Designing an antibody Fv against an anti-sigma factor antagonist

An arginine projects from a helix of the anti-sigma factor antagonist, where loops from both chains of the starting antibody meet it. Nearby lie other basic residues and a hydrophobic patch.

Target: MQVIESGVEDLNLAALEGRLDTATVPAVEQDLLALVKGKGLVLDLSGVRFVSSAGLRVLLKAAKAARAGGSGFAACGLQPAVHEVFEIGGFLQIIPTFATRGEAIAALR

Starting Fv: VH: QVQLVQSGAEVKKPGSSVKVSCKASGGFDPYYGISWVRQAPGQGLEWMGGIDFILEELNYAQKFQGRVTITADESTSTAYMELSSLRSEDTAVYYCARVLSLGYEFDFWGQGTLVTVSS VL: DIVMTQSPDSLAVSLGERATINCKSSQSLLSKFNGKNGLAWYQQKPGQPPKLLIYWADKRESGVPDRFSGSGSGTDFTLTISSLQAEDVAVYYCQQIYDELITFGQGTKVEIK

Folding the sequences together gives this model.
Amino acid sequence: MQVIESGVEDLNLAALEGRLDTATVPAVEQDLLALVKGKGLVLDLSGVRFVSSAGLRVLLKAAKAARAGGSGFAACGLQPAVHEVFEIGGFLQIIPTFATRGEAIAALR
Amino acid sequence: QVQLVQSGAEVKKPGSSVKVSCKASGGFDPYYGISWVRQAPGQGLEWMGGIDFILEELNYAQKFQGRVTITADESTSTAYMELSSLRSEDTAVYYCARVLSLGYEFDFWGQGTLVTVSS
Amino acid sequence: DIVMTQSPDSLAVSLGERATINCKSSQSLLSKFNGKNGLAWYQQKPGQPPKLLIYWADKRESGVPDRFSGSGSGTDFTLTISSLQAEDVAVYYCQQIYDELITFGQGTKVEIK
Repeated sequence: MQVIESGVEDLNLAALEGRLDTATVPAVEQDLLALVKGKGLVLDLSGVRFVSSAGLRVLLKAAKAARAGGSGFAACGLQPAVHEVFEIGGFLQIIPTFATRGEAIAALR
Repeated sequence: QVQLVQSGAEVKKPGSSVKVSCKASGGFDPYYGISWVRQAPGQGLEWMGGIDFILEELNYAQKFQGRVTITADESTSTAYMELSSLRSEDTAVYYCARVLSLGYEFDFWGQGTLVTVSS
Repeated sequence: DIVMTQSPDSLAVSLGERATINCKSSQSLLSKFNGKNGLAWYQQKPGQPPKLLIYWADKRESGVPDRFSGSGSGTDFTLTISSLQAEDVAVYYCQQIYDELITFGQGTKVEIK
């Protein structure tokens, strides 16, 4: 997971790569939950080719934490396979998603 | 075709327990949870608690904390609500309802289970 | 807990006339998370489970007739039935969908005048 400057105060930007599954989730979960504390988060998923149920659970935990803290949460750059997972599960209505970082940052500004 | 089918009506004595089942006939959708809502005769809707499958979370209304237990069996796609230490005031129709994780509205309801508590 | 208060408790409306039901919350339901108001409306006919009509204050659930509409923001919300039909005789409930600790309004009975 790479933390990137968003250019916006009180807004974190992080990029994930590869897979979000049972094997990889433990390495990122605590960091994701920390990034939504007191600040918004844009999560760039353009490098993510696969999300399992364990991966989706971590994303939903982060979204719930942001909601409870009154902060924004958005994802961007979903590859077609990942977008399909979000769509089938109805999570496009829950987690705001955008094509690009710029659009996601603008929505949370 | 997917339906929430609840167990049949029950008559219980004060001080006993009741366990109501709720089967998802097409299987559980992992992105949804099951909540339990009751309605006493002529009264409004009262949320008791719920289970979220993807978040793996249980929540209970404060009024029922300590008396209600919500469980699920994924192998049979059945959720359960058990209410202990029954009183006459617990006479109600008990509904299960489906809820999208983080959505909180109930888009699909079981048919209801009448539980009558009388001496 | 978020207290939901409906008015009136009962309402008699002539067929084809407009029915209006109000719901107030003890705190704002406007979510900073998604910019939407966390309110749902349900219809319950005698002997039936509740049926979802409206969510996010103004979004009509699939299969709900166009005569049902929701409006409002913050703490004040309205369900409108633009032209009351005989099959609309029911009790209507609001529910906050803002917080995971679910609460309902007390209900409003709609009858034909």

That arginine is R67. Numbering is sequential along each chain, and antibody residues are marked heavy-chain or light-chain, so the others belong to the target. Every structure here is computed, and each mutation's effect is inferred from those predictions, not measured.

1. Q: Heavy-chain S101 grazes L60, F91 and I94, while light-chain I97 hydrogen-bonds to R67 through its backbone and light-chain Y98 brushes it. What follows from heavy-chain S101R + light-chain I97V + light-chain Y98E? A: The variant is predicted to be damaging, so the start stands. The pose shifts, the valine keeps the backbone bond, and the glutamate finds no steady partner. Arginine probably suits the hydrophobic patch poorly.

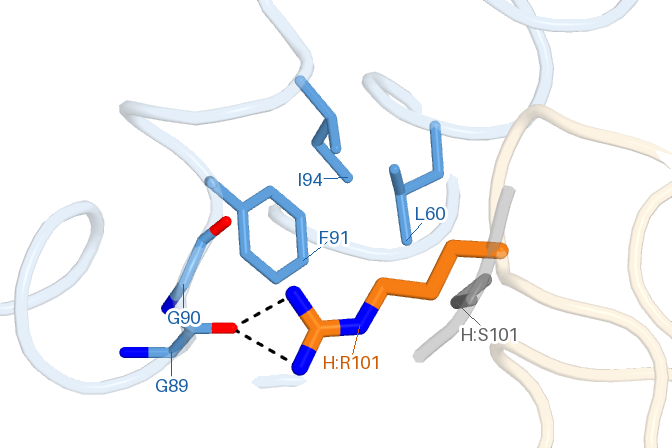
Heavy-chain S101R near L60, F91 and I94, with the old side chain gray, the new one orange and target residues blue. These views use one predicted model apiece and draw its polar contacts as dashes; the description keeps to bonds found in a majority of the models.

2. Q: Heavy-chain Y104 rests against R67, which light-chain Y98 only brushes. How does heavy-chain Y104L + light-chain Y98S fare? A: This pair is predicted to be damaging. Neither replacement keeps a steady contact, suggesting that R67 benefits from an aromatic neighbor.

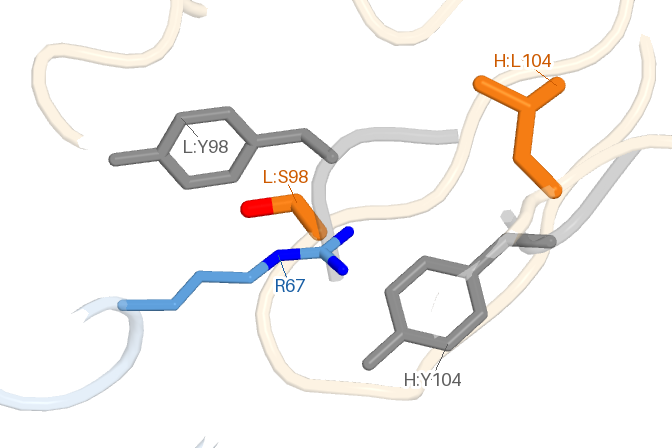
Heavy-chain Y104L + light-chain Y98S beside R67.

3. Q: Light-chain S31 has no steady contact, and light-chain F33 lies against A63, R67 and F73. What about light-chain S31L + F33Y? A: The change is predicted to be advantageous and becomes the best design so far. The leucine reaches R67. The tyrosine contacts A66, R67, I94 and P96, hydrogen-bonding to R67 and the I94 backbone. Its hydroxyl plausibly anchors the ring, though the leucine may share the credit.

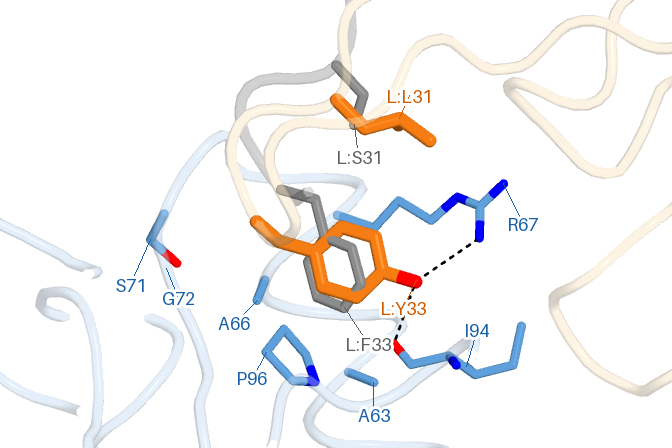
Light-chain S31L + F33Y with A66, R67, I94 and P96.

4. Q: Heavy-chain I54 touches L56, R57 and L60, heavy-chain G103 grazes I94, and heavy-chain F28 has no steady partner. What does heavy-chain F28L + I54L + G103A do? A: It is predicted to be tolerated, about level with the best design so far, and is not kept. Heavy-chain L54 trades L56 and a backbone bond to R57 for S53 and F91, perhaps an even exchange. The other two positions gain no contacts.

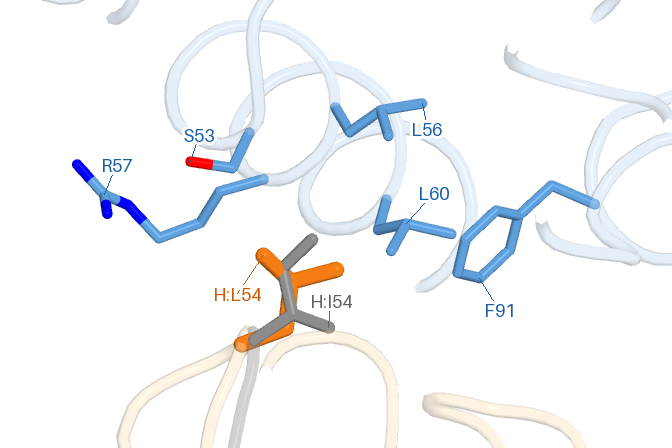
Heavy-chain I54L among S53, L56, R57, L60 and F91.

5. Q: Light-chain Y33 bonds to R67 and I94, the backbone of light-chain Y98 now bonds to R67, and heavy-chain S101 skims L60 and I94. What happens with heavy-chain S101T + light-chain Y33K + light-chain Y98F? A: The result is predicted to be severely damaging. The lysine lies against S71 and G72 instead, while the other two positions change little in their contacts. Losing the tyrosine's bridge is the likely cost, and R67 may repel lysine.

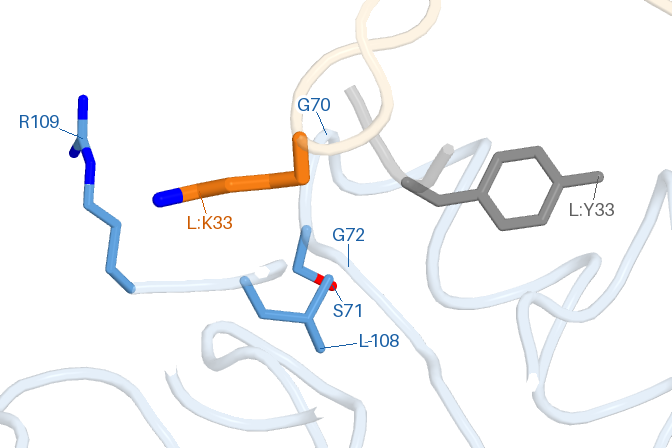
Light-chain Y33K near G70, S71 and G72, with the old binder laid onto the new pose.

6. Q: Heavy-chain P30 lacks steady contacts, heavy-chain I54 meets L56, R57 and L60, and heavy-chain G103 grazes I94. How about heavy-chain P30I + I54M + G103A? A: Predicted to be advantageous, all three are carried forward. The methionine retains R57, L60 and the backbone bond to R57, the isoleucine brushes S53, and the alanine skims R67 and I94. These modest contacts do not explain the gain.

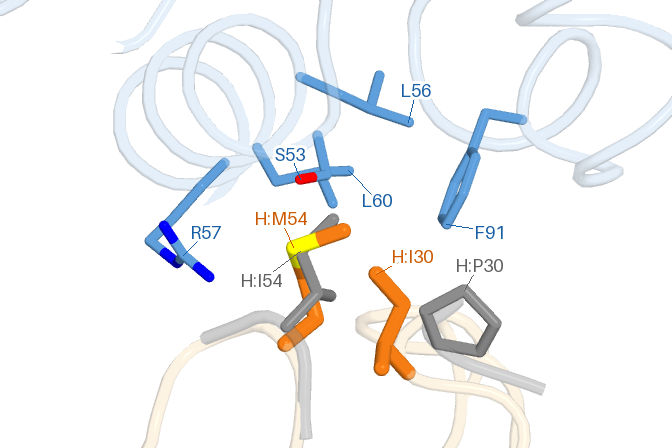
Heavy-chain P30I + I54M with S53, L56, R57 and L60.

7. Q: Light-chain I97 bonds to R67 through its backbone, and light-chain E100 lightly touches K64. What comes of light-chain I97P + E100I? A: The pair is predicted to be strongly damaging. Proline keeps the bond, but isoleucine leaves K64, and light-chain Y33 loses P96 and its bond to R67. A stiffened loop, or less negative charge near a basic helix, could be responsible.

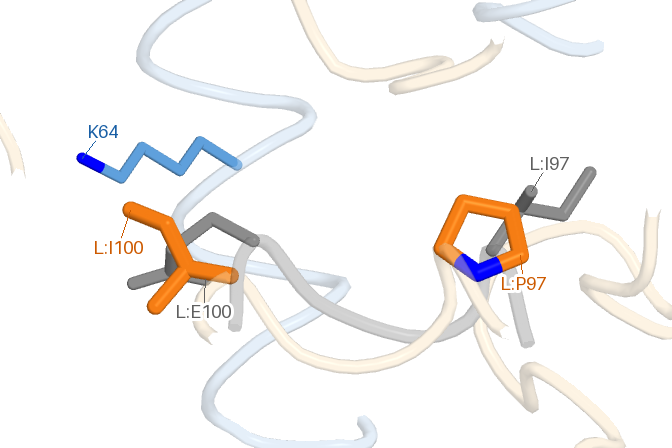
Light-chain I97P + E100I with K64.

8. Q: Heavy-chain L55 covers L60 and K61, light-chain Y33 bridges R67 and I94, and light-chain K59 brushes Q93. What of heavy-chain L55I + light-chain Y33N + light-chain K59G? A: Together they are predicted to be damaging. Isoleucine preserves its contacts and glycine loses Q93. Asparagine still bonds to the I94 backbone but misses R67, probably being too short to serve both.

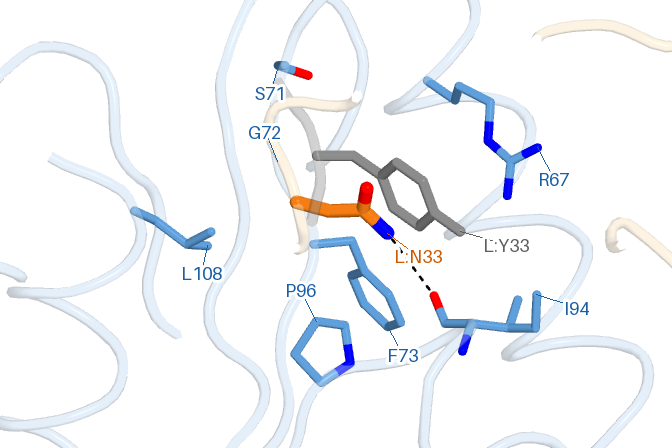
Light-chain Y33N with R67, G72, I94 and P96.

9. Q: Heavy-chain Y31 contacts L56, G89 and F91, light-chain N34 skims Q93 and P96, and light-chain Y98 has its backbone bond to R67. Where does heavy-chain Y31V + light-chain N34L + light-chain Y98L lead? A: This variant is predicted to be damaging. Valine retains only G89, light-chain L34 settles on I94 and P96, and the backbone bond survives. Heavy-chain Y104 loses R67 and heavy-chain L100 loses F91, so the cost may be indirect.

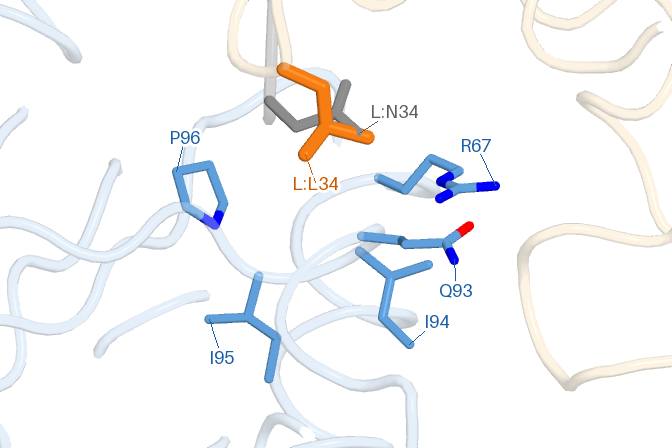
Light-chain N34L near Q93, I94 and P96.

10. Q: Heavy-chain M54 lies along R57 and L60, and light-chain K32 touches G70. What does heavy-chain M54D + light-chain K32S bring? A: It is predicted to be severely damaging. No reliable pose emerges, so new contacts cannot be read. Aspartate might pair with R57, but placing its charge beside L60 plausibly costs more.

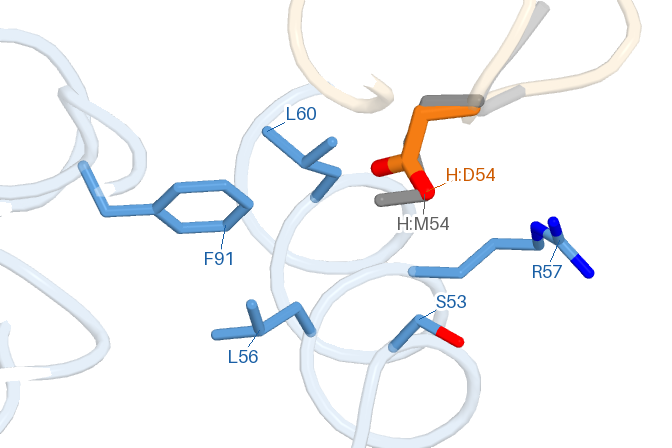
Heavy-chain M54D with L56, R57 and L60.

11. Q: With heavy-chain M54 on R57 and L60, and light-chain Y33 between R67 and I94, how does heavy-chain M54V + light-chain Y33Q do? A: The combination is predicted to be strongly damaging. Valine keeps methionine's contacts, whereas glutamine touches R67 without either of tyrosine's hydrogen bonds. That points toward the light-chain mutation without isolating it.

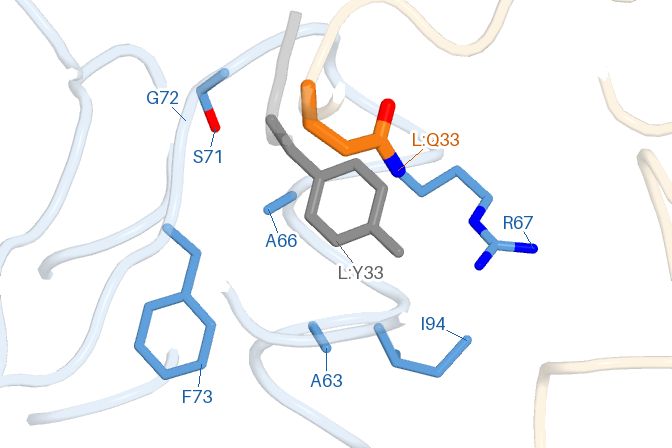
Light-chain Y33Q among A66, R67 and I94.

12. Q: Heavy-chain L100 covers G90 and F91, and heavy-chain L102 nestles among L60, A63, K64 and I94. What follows from heavy-chain L100M + L102R? A: These mutations are predicted to be severely damaging. The antibody cannot be placed with confidence, probably because arginine brings bulk and positive charge into a hydrophobic spot flanked by K64 and R67.

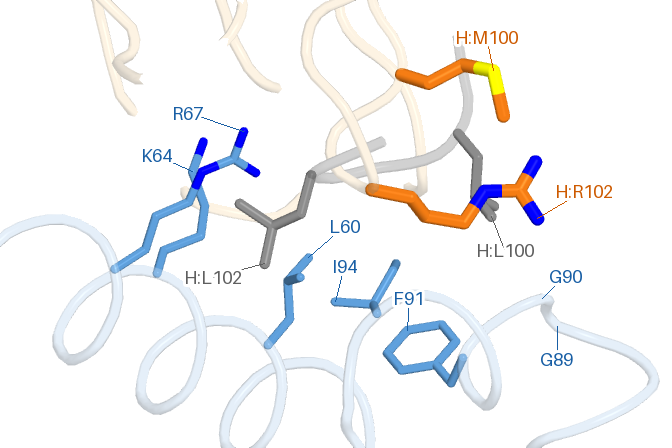
Heavy-chain L100M + L102R with L60, K64, R67, F91 and I94.

13. Q: Heavy-chain S101 now rests on F91, and the light-chain Y98 backbone bonds to R67. What about heavy-chain S101K + light-chain Y98R? A: The variant is predicted to be highly damaging. Lysine reaches L60, F91 and I94 and bonds to the G89 backbone, and arginine keeps the R67 bond. However, light-chain Y33 loses P96 and its own R67 bond. Extra positive charge against a basic surface may outweigh the added contacts.

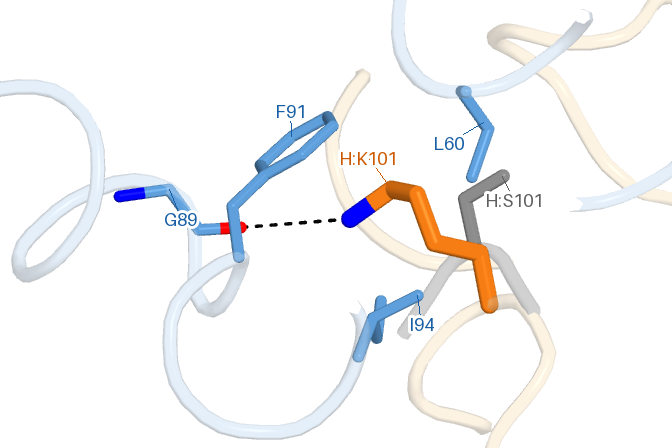
Heavy-chain S101K among L60, G89, F91 and I94.

14. Q: Heavy-chain M54 meets R57 and L60, heavy-chain A103 skims R67 and I94, and heavy-chain Y104 leans on R67. What happens with heavy-chain M54F + A103M + Y104V? A: This set is predicted to be strongly damaging. Phenylalanine adds S53 and L56, but methionine and valine only graze R67, and light-chain Y33 loses its bond there. A looser enclosure of R67 is the likely cause.

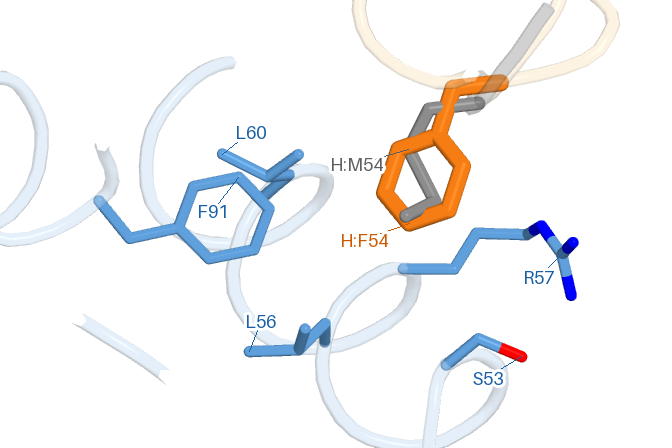
Heavy-chain M54F with S53, L56, R57 and L60.

15. Q: Heavy-chain L100 sits on G90 and F91, while heavy-chain Y104 and the light-chain I97 backbone engage R67. How does heavy-chain L100N + heavy-chain Y104R + light-chain I97N fare? A: It is predicted to be severely damaging. The backbone bond persists, but heavy-chain N100 moves to I94 and the new arginine lies against R67. Charge repulsion and lost hydrophobic cover probably both contribute.

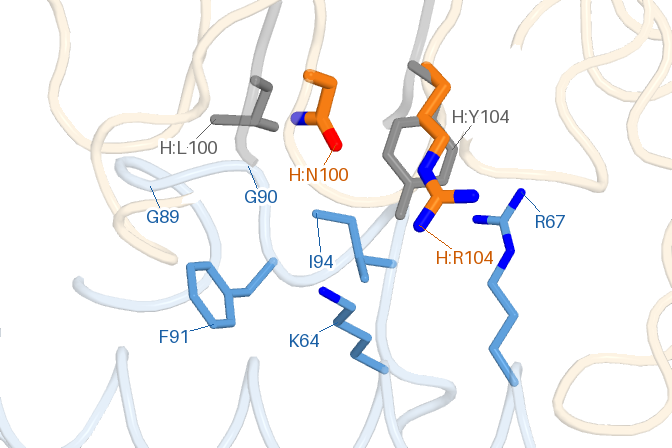
Heavy-chain L100N + Y104R with R67, G90, F91 and I94.

16. Q: Heavy-chain Y31 touches L56, G89 and F91, while heavy-chain E105 and the framework's light-chain Y55 have no steady partners. What comes of heavy-chain Y31N + heavy-chain E105S + light-chain Y55W? A: The variant is predicted to be advantageous and is kept. Asparagine retains only F91 and serine makes no steady contact. The tryptophan and light-chain K59 press against Q93, and light-chain W56 bonds to that glutamine's backbone. This cluster plausibly explains the gain, though no mutation is tested alone.

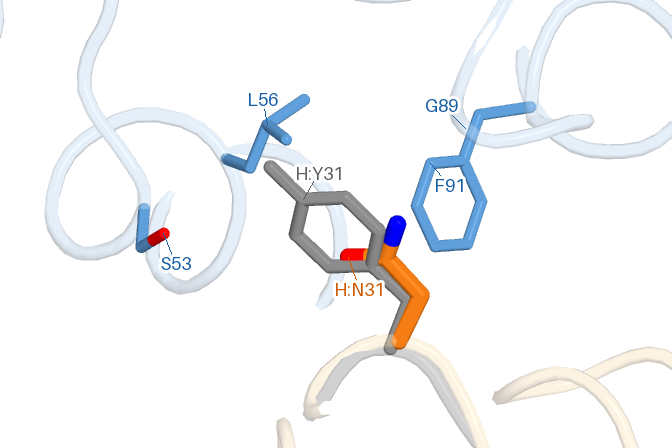
Heavy-chain Y31N near L56, G89 and F91.

Variant 16 is the best overall, predicted to be far better than the start, with a confidently modelled interface. It carries heavy-chain P30I + Y31N + I54M + G103A + E105S and light-chain S31L + F33Y + Y55W.

Final Fv: VH: QVQLVQSGAEVKKPGSSVKVSCKASGGFDINYGISWVRQAPGQGLEWMGGIDFMLEELNYAQKFQGRVTITADESTSTAYMELSSLRSEDTAVYYCARVLSLAYSFDFWGQGTLVTVSS VL: DIVMTQSPDSLAVSLGERATINCKSSQSLLLKYNGKNGLAWYQQKPGQPPKLLIWWADKRESGVPDRFSGSGSGTDFTLTISSLQAEDVAVYYCQQIYDELITFGQGTKVEIK

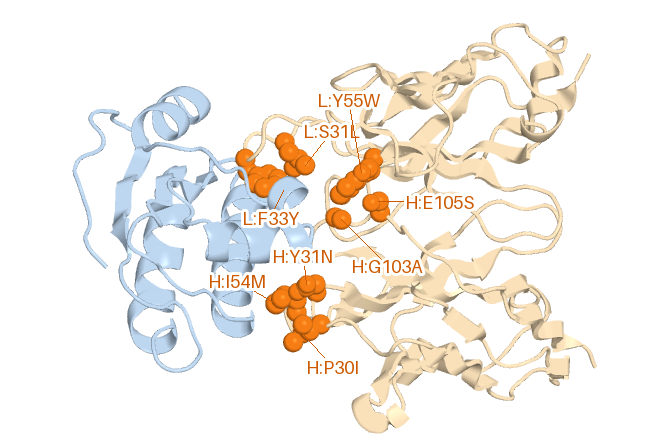
The final complex, with the target pale blue, the binder pale orange and side chains that differ from the start as orange spheres.

What, then, does this target want? The predictions favor enclosing R67 with a leucine at light-chain 31, an aromatic ring at heavy-chain 104, and a tyrosine at light-chain 33 that also bonds to the I94 backbone. Backbone bonds from heavy-chain L102 and light-chain I97 and Y98 complete the enclosure.

Over L60, F91 and I94 they favor hydrophobic side chains, here methionine at heavy-chain 54 and leucines at heavy-chain 55, 100 and 102, with a small serine at heavy-chain 101. At the edges, heavy-chain E57 pairs with K64, and light-chain W55 and W56 engage Q93.

Because the mutations come in groups, individual blame is uncertain. Still, the predictions argue against positive charge at heavy-chain 101, 102 or 104, aspartate at heavy-chain 54, and removing the ring from light-chain 33 or heavy-chain 104.